The starting design was a 68-residue minibinder that laid two helices against a mostly helical patch of homocitrate synthase from Bacillota.

Target sequence, possibly one domain of the enzyme: MMNQRMSAMKKRKYIVDTTLRDGEQSPSISFTRQQKIAIASLLDNAGVSQIEIGIPSESAYEKETIYQIIKNKKNAKMAVWSRLSLSDLQHCIDCQPDIIHISIPVSGIQIHSNLHKDEDWILEQLFACLELLINYRMKNISIGFEDAFRSNDAFMYKIINILLDFNIRRIRLSDTVGTATPSLCRHKFERLSVSAKPQPKFGFHGHNDLGMALANTIESLKGSCDYADTTLLGIGERTGNCDFLQLIRIARPIFNFGVSIEKAEDIQKKFLQITRL

Starting binder sequence: MTEADEPFLEFLEGFVRYLRKLKDKPTDSDISLARRMAPRLVRNAPPEMKEEVRRYVREVVAELERRR

Co-folded model of the target and the binder:
């Protein structure tokens, strides 16, 4: 009774599960189609807000698996992941998802050193993608800033202003190389909450390279972030991501995630049974 | 003007709105973006609008250049 009322008074935060996208990028993990369908169904019944189910451009086989998951969904919003590329975006559109997530490189290292491009080229690709989205009347778009914690803030704010003009209000900051710290995350989102008006809904995607994905996620949520990216068991590229069960267990006194600890434990148990991890 | 033209007009309006928010002093980079996008806008415009779009975008770029 008192616990239920206190839970209703806690600030609501949302989980985006990325097990089927980032989690599968772990070197020792490869899910079969049947495992992906079972995991998606398990998460769909979990009370998570959003499930990022894969990258449609990766292969025709993966695209078909994603399409089957989307068509059988019941509860959660199903998201697909795209690079900042018309070709990738078209594959995402073909899947008829609830949400398309488009990842934009925003650090000088990624733009100049890895892609051999500049900020103007990134903006040109962004406008090209926005035009395609409008042509298909796609409404639920999430934009990710890849390597956001090594980026030029002025460039990110320029992109945010473009997005708001096009009525795109879901923005994820990713610690792509896993080097963010809790205080940096807290301050980054606090500055965004003051500077970006009208305020978009922010998300945080952490990696555990310094062992801080959980702490960074909690401090981001305190700072103004609305969405937390997690994976089951914290699996993911390199050292992994924020652990779904551990986030709920540790931060439940502060935030209402809409998933009970008992449910989260059951989901982890069933995931281990499905995958034999 | 048809409902089929609406998405193009929506995008064009959004893009030009972004450029015009550069009210004080557009940079060389801002002008370069407008020039790089111009042929795409004309190419994607409905056939009956291509000349009007070409003219309009040329005027927007000229406006930005005058303000630099």
């Amino acid at each position: 009774m008192m616990n239920q009322r206190m839970s209703a008074m806690k600030k609501r935060k949302y989980i985006v599960d990325t097990t089927l996208r980032d989690g599968e990028q772990s070197p020792s993990i490869s899910f079969t189609r049947q495992q992906k369908i079972a995991i998606a169904s398990l998460l769909d019944n979990a009370g998570v807000s959003q499930i990022e189910i894969g990258i449609p451009s990766e292969s025709a086989y993966e695209k078909e698996t994603i399409y089957q998951i989307i068509k059988n969904k019941k509860n959660a919003k199903m998201a697909v992941w795209s690079r900042l590329s018309l070709s990738d975006l078209q594959h995402c559109i073909d899947c008829q998802p609830d949400i398309i997530h488009i990842s934009i490189p925003v650090s000088g290292i990624q733009i100049h050193s890895n892609l051999h491009k500049d900020e103007d080229w990134i903006l040109e690709q962004l406008f090209a993608c926005l035009e395609l989205l409008i042509n298909y009347r796609m409404k639920n778009i999430s934009i990710g800033f890849e390597d956001a914690f090594r980026s030029n803030d002025a460039f990110m704010y320029k992109i945010i202003n473009i997005l708001l003009d096009f009525n795109i209000r879901r923005i994820r900051l990713s610690d792509t190389v896993g080097t963010a710290t809790p205080s940096l995350c807290r301050h980054k989102f606090e500055r965004l909450s003051v500077s970006a008006k009208p305020q978009p809904k922010f998300g945080f995607h952490g990696h555990n390279d310094l062992g801080m994905a959980l702490a960074n996620t909690i401090e981001s949520l305190k700072g103004s972030c609305d969405y937390a990216d997690t994976t089951l068991l914290g699996i993911g590229e390199r050292t992994g991501n924020c652990d779904f069960l551990q986030l709920i267990r540790i931060a439940r006194p502060i935030f209402n995630f809409g998933v009970s600890i008992e449910k989260a434990e059951d989901i982890q148990k069933k995931f281990l049974q499905i995958t034999r991890l | 003007m048809t409902e089929a033209d609406e998405p193009f007009l929506e995008f064009l309006e959004g893009f030009v709105r972004y450029l015009r928010k550069l009210k004080d002093k557009p940079t060389d980079s801002d002008i370069s973006l407008a020039r790089r996008m111009a042929p795409r806008l004309v190419r994607n415009a409905p056939p009956e609008m291509k000349e009007e779009v070409r003219r309009y975008v040329r005027e927007v770029v000229a406006e930005l250049e005058r303000r630099r």

On the binder's first helix, P7, E10, F11, F15 and Y18 covered a hydrophobic surface that included target F127, L130, I134, I162 and F166. The second helix set L33 and M37 against target F127, while its S29, R36, R40 and N44 met an acidic stripe formed by target D120, E124 and E131.

All structures were computed, and calculation rather than experiment decided whether a mutation helped binding, hurt it or left it alone. Each candidate was made from, and compared with, the best design so far, called the reference.

## Candidate 1: E3→R/L33→V

Binder E3, in a loop, only grazed target R137, whereas L33 on the second helix rested against target L123, E124 and F127. With both replaced, the candidate ranked better and became the reference.

R3 made no lasting contact, and V33 sat against target D120, L123 and F127. Binder E6 and E10 gained salt bridges to target R137 and S32 a hydrogen bond to target D120, while Y18 left target K158. The shorter valine may have let the helix settle closer, but neither mutation was tested alone.

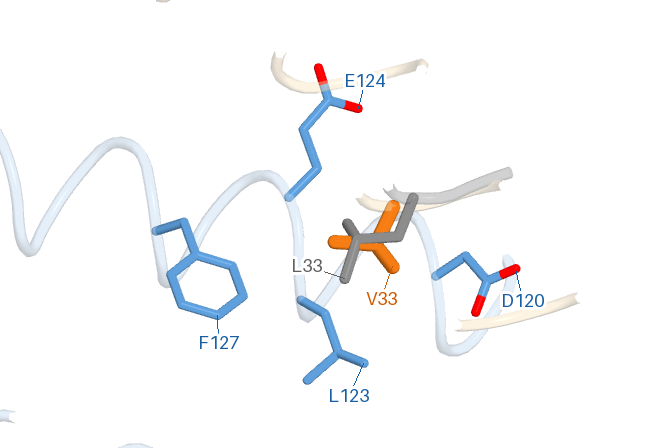
L33→V, with the old side chain in gray, the new one in orange, and target D120, L123, E124 and F127 in blue. Dashes in these pictures mark polar contacts in a single prediction; the discussion ignores those that don't recur across predictions.

## Candidate 2: M37→Q/N44→K

On the second helix, M37 touched target E124 and F127, and N44 hydrogen-bonded to target E131. The double mutation was predicted to weaken binding greatly and was dropped.

Q37 hydrogen-bonded to E124 but no longer touched F127, and K44 formed a salt bridge with E131. Binder S32 and R36 lost their bonds to target D120 and D118, respectively. New polar pairs probably repaid little of the lost hydrophobic packing, although the blame could not be divided between the mutations.

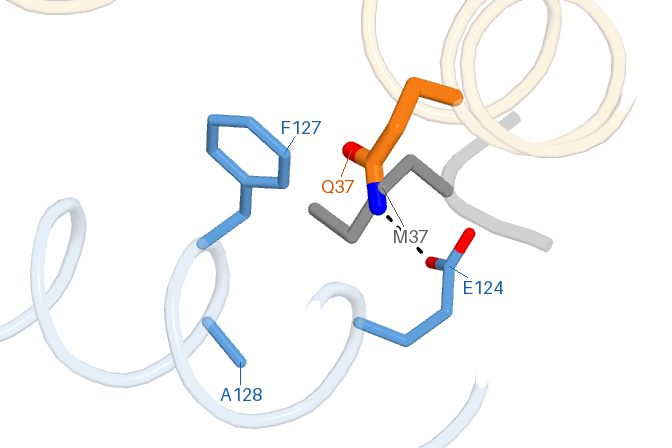
M37→Q beside target E124, F127 and A128.

## Candidate 3: R40→F

In the reference, R40 on the second helix formed a salt bridge with target E124 and leaned on A128. Phenylalanine here ranked worse, so arginine stayed.

The ring lay against target A128 and E131, but the salt bridge was gone, as was the hydrogen bond from binder S32 to target D120. A nonpolar ring was probably a poor partner for a site flanked by carboxylates.

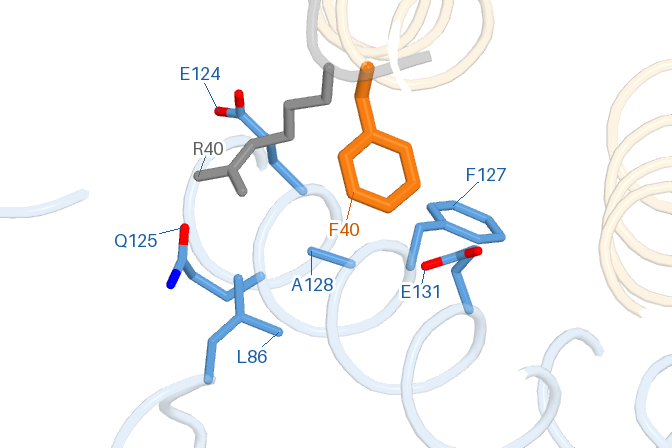
R40→F among target residues including E124, A128 and E131.

## Candidate 4: R36→Q

One helical turn earlier, R36 bridged to target D118 and E124 and also lay against D120. The glutamine candidate ranked far worse and was set aside.

Q36 still touched E124 but, being neutral, could make neither salt bridge. Binder M37 lost contact with E124, and R40 switched from E124 to target E131. Arginine thus seemed both to complement the acidic stripe and to hold its neighbours in position.

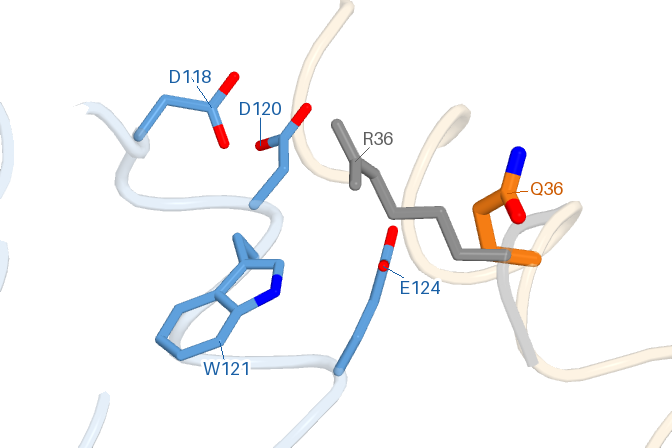
R36→Q with target D118, D120, W121 and E124.

## Candidate 5: F11→Y

This mutation added a hydroxyl to F11, the first-helix ring nestled among target F127, L130, E131, I134 and F166. Predicted binding weakened sharply, and phenylalanine was retained.

Y11 kept those neighbours except F127, and binder S32 and R36 lost polar links farther away. The site apparently had little room for a hydroxyl, a group that is also costly to bury without a hydrogen-bond partner.

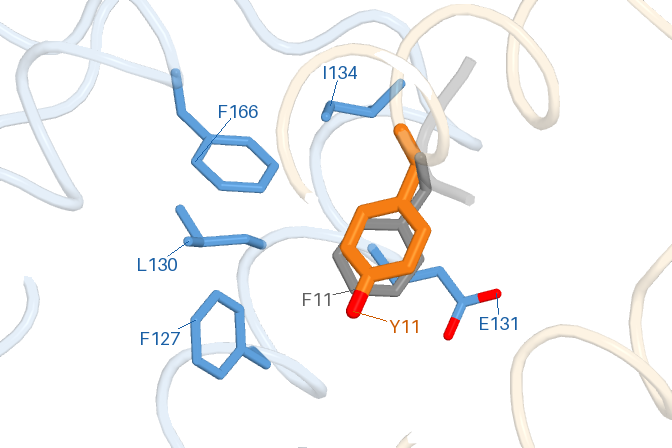
F11→Y surrounded by target F127, L130, E131, I134 and F166.

## Candidate 6: K21→E

K21, on the first helix, touched target D165 and formed a salt bridge with it. Reversing its charge was predicted to strengthen binding, and E21 was carried forward.

The glutamate had no steady contact with the target, and nothing changed elsewhere, so the contacts did not explain the gain. In general, an exposed salt bridge can be worth little, since water solvates both charges well.

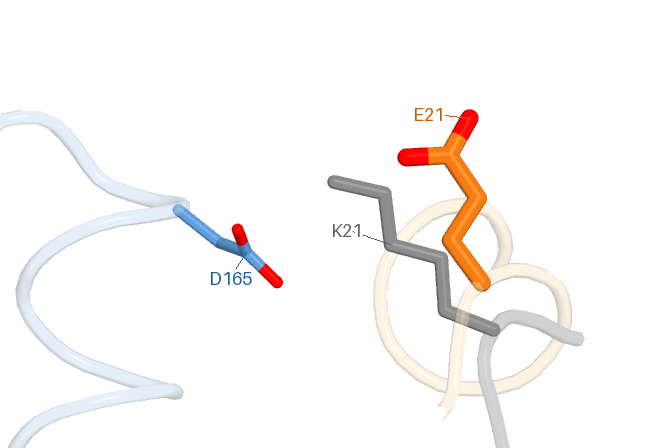
K21→E near target D165.

## Candidate 7: G14→S

G14, within the first helix, made only glancing contact with target F166. The serine candidate ranked better and took over as the reference.

S14 sat against the F166 ring, with the other contacts unchanged. A small side chain plausibly filled the gap left by glycine, and it may also have steadied the helix by reducing backbone flexibility.

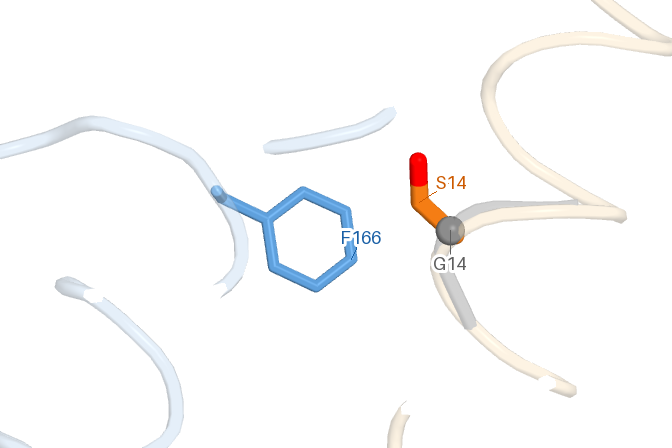
G14→S next to target F166.

## Candidate 8: F15→L/R40→K

F15 on the first helix touched target F127, and R40 on the second lay along target E124 in a salt bridge. Together, the two conservative mutations ranked far worse, and neither was kept.

L15 still reached F127, but K40 found no stable partner. Binder R17 and Y18 gained contacts around target D165, while E10, S32 and V33 lost some of theirs. Lysine may have lacked the reach and bonding geometry of arginine, though removing the F15 ring could also have contributed.

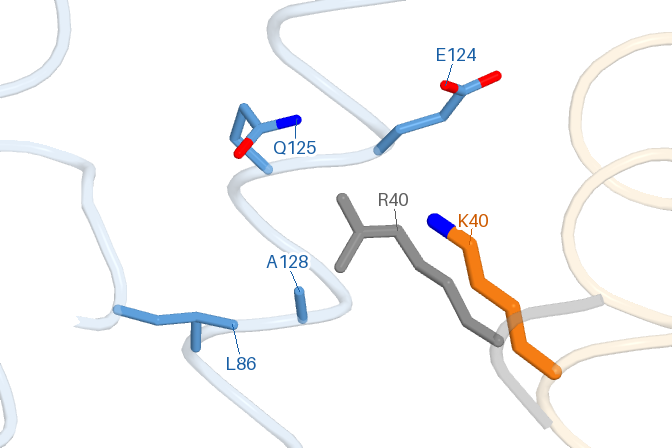
R40→K with target L86, E124, Q125 and A128.

## Candidate 9: F11→P

Proline replaced the binder ring that contacted target F127, L130, E131, I134 and F166. The result ranked far worse, leaving the reference unchanged.

The binder could not be placed reliably, so its new contacts were unknown. Proline lacks a backbone amide hydrogen and probably distorted the first helix, besides leaving the hydrophobic site unfilled.

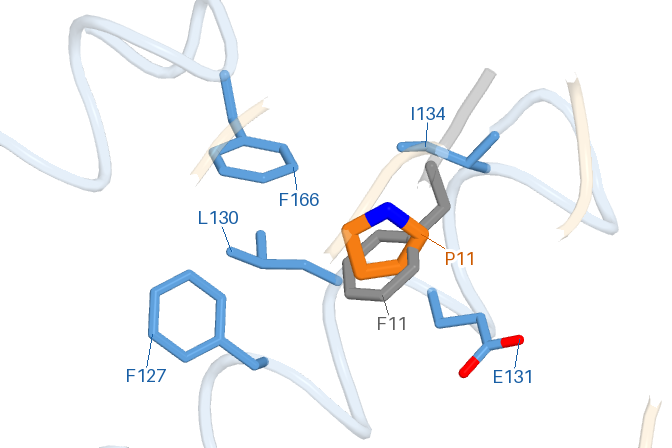
F11→P laid onto the reference pose, with target F127, L130, E131, I134 and F166.

## Candidate 10: Y18→D

Farther along the first helix, Y18 rested on target F127 and I162. Aspartate was predicted to weaken binding severely and was not adopted.

No trustworthy arrangement of the complex emerged. A likely cause was the exchange of a broad ring for a short, charged group facing hydrophobic residues and close to target D165.

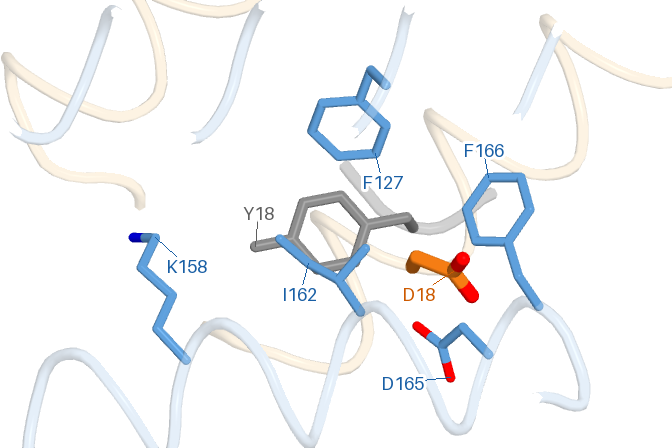
Y18→D laid onto the reference pose, with target F127, K158, I162, D165 and F166.

## Candidate 11: M37→I

Binder M37, lying against target E124 and F127, was here exchanged for another hydrophobic residue. The candidate ranked worse, and methionine remained.

I37 touched the same residues, but binder R40 lost both its packing and its salt bridge with E124. The stiffer, β-branched isoleucine may have disturbed a neighbouring interaction that flexible methionine accommodated.

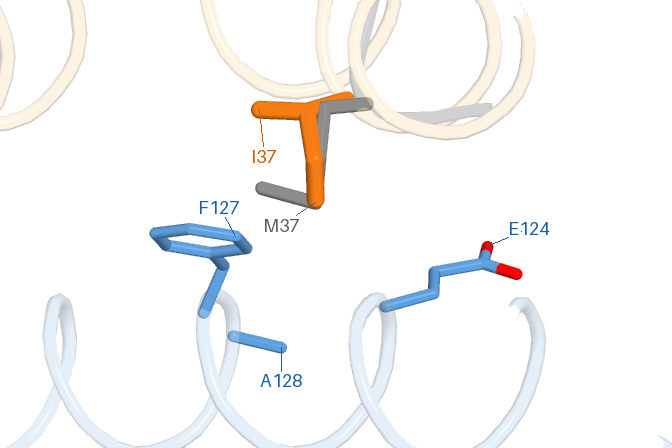
M37→I beside target E124, F127 and A128.

## Candidate 12: S29→D

Early in the second helix, S29 hydrogen-bonded to target D120. With aspartate in its place, the design ranked far worse and was discarded.

D29 still touched D120, but the hydrogen bond was lost and its carboxylate lay close to those of target E119 and D120. Repulsion between like charges was the probable cost.

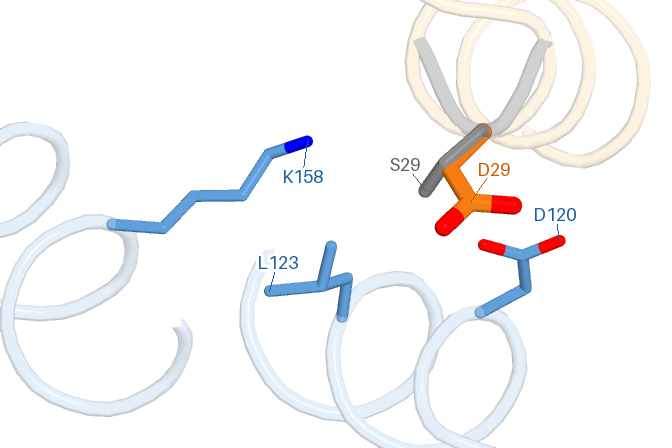
S29→D with target D120, L123 and K158.

## Candidate 13: E6→A

In the current reference, E6 on the first helix only brushed target R137. Shortening it to alanine left predicted binding about the same, and the reference kept E6.

A6 brushed R137 as well. The salt bridge seen earlier at this position was probably marginal, leaving little to lose.

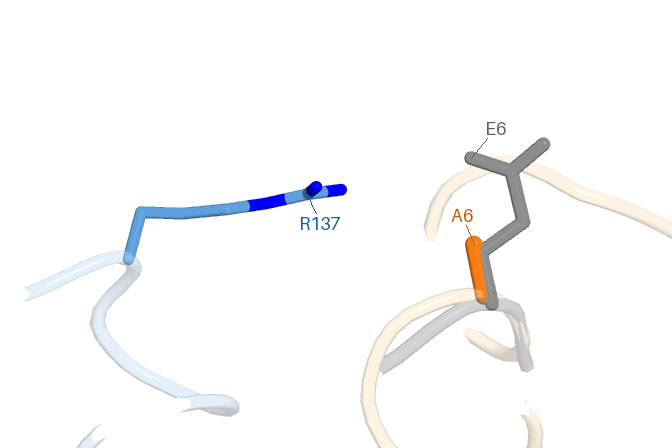
E6→A near target R137.

## Candidate 14: V33→M

Binder V33 fitted against target D120, L123 and F127. Lengthening it to methionine was predicted to weaken binding greatly, so valine stayed.

M33 touched target L123, E124 and F127, just as the original leucine had. Binder R36 lost its contacts with target D118 and D120, and R40 its packing against E124. Longer side chains here may have propped the helix away from the acidic stripe.

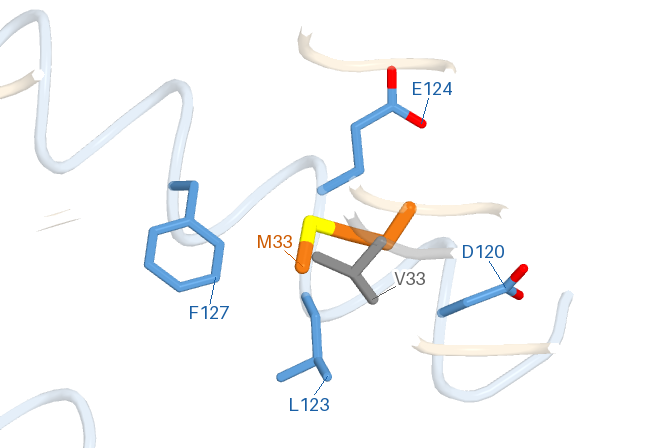
V33→M among target D120, L123, E124 and F127.

## The final design

Candidate 7 was the best overall. It carried E3→R/G14→S/K21→E/L33→V and ranked far better than the start, with a confidently predicted interface.

Final binder sequence: MTRADEPFLEFLESFVRYLRELKDKPTDSDISVARRMAPRLVRNAPPEMKEEVRRYVREVVAELERRR

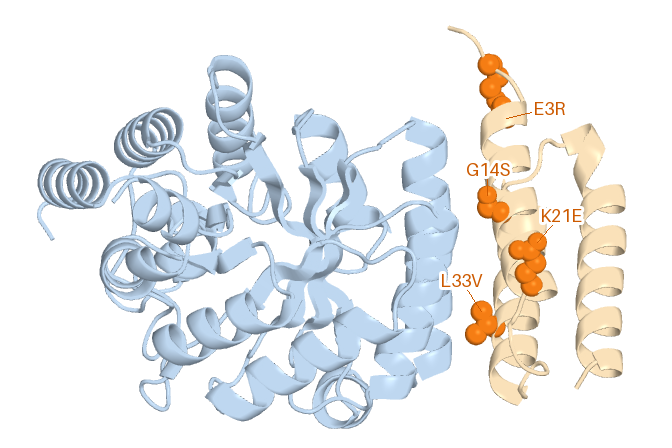
The final complex, with the target in pale blue, the binder in pale orange and the side chains that differ from the start as orange spheres.

The predictions favored a binder that covered the target's hydrophobic surface around F127 and F166. That meant phenylalanine at binder position 11, the rings of Y18 and perhaps F15, and serine rather than glycine at 14. On the second helix, they favored compact valine at 33 and flexible methionine at 37.

Along the acidic stripe, they favored arginines at binder positions 36 and 40 and a neutral hydrogen-bond donor at 29. Binder S32 and N44 added hydrogen bonds and D30 paired with target K158, though none was tested alone. At the margins, position 6 tolerated alanine, and 21 did better with glutamate than with lysine. The changes to avoid, by these predictions, were tyrosine or proline at 11, aspartate at 18 or 29, a long side chain at 33, β-branching at 37, and the loss of either arginine.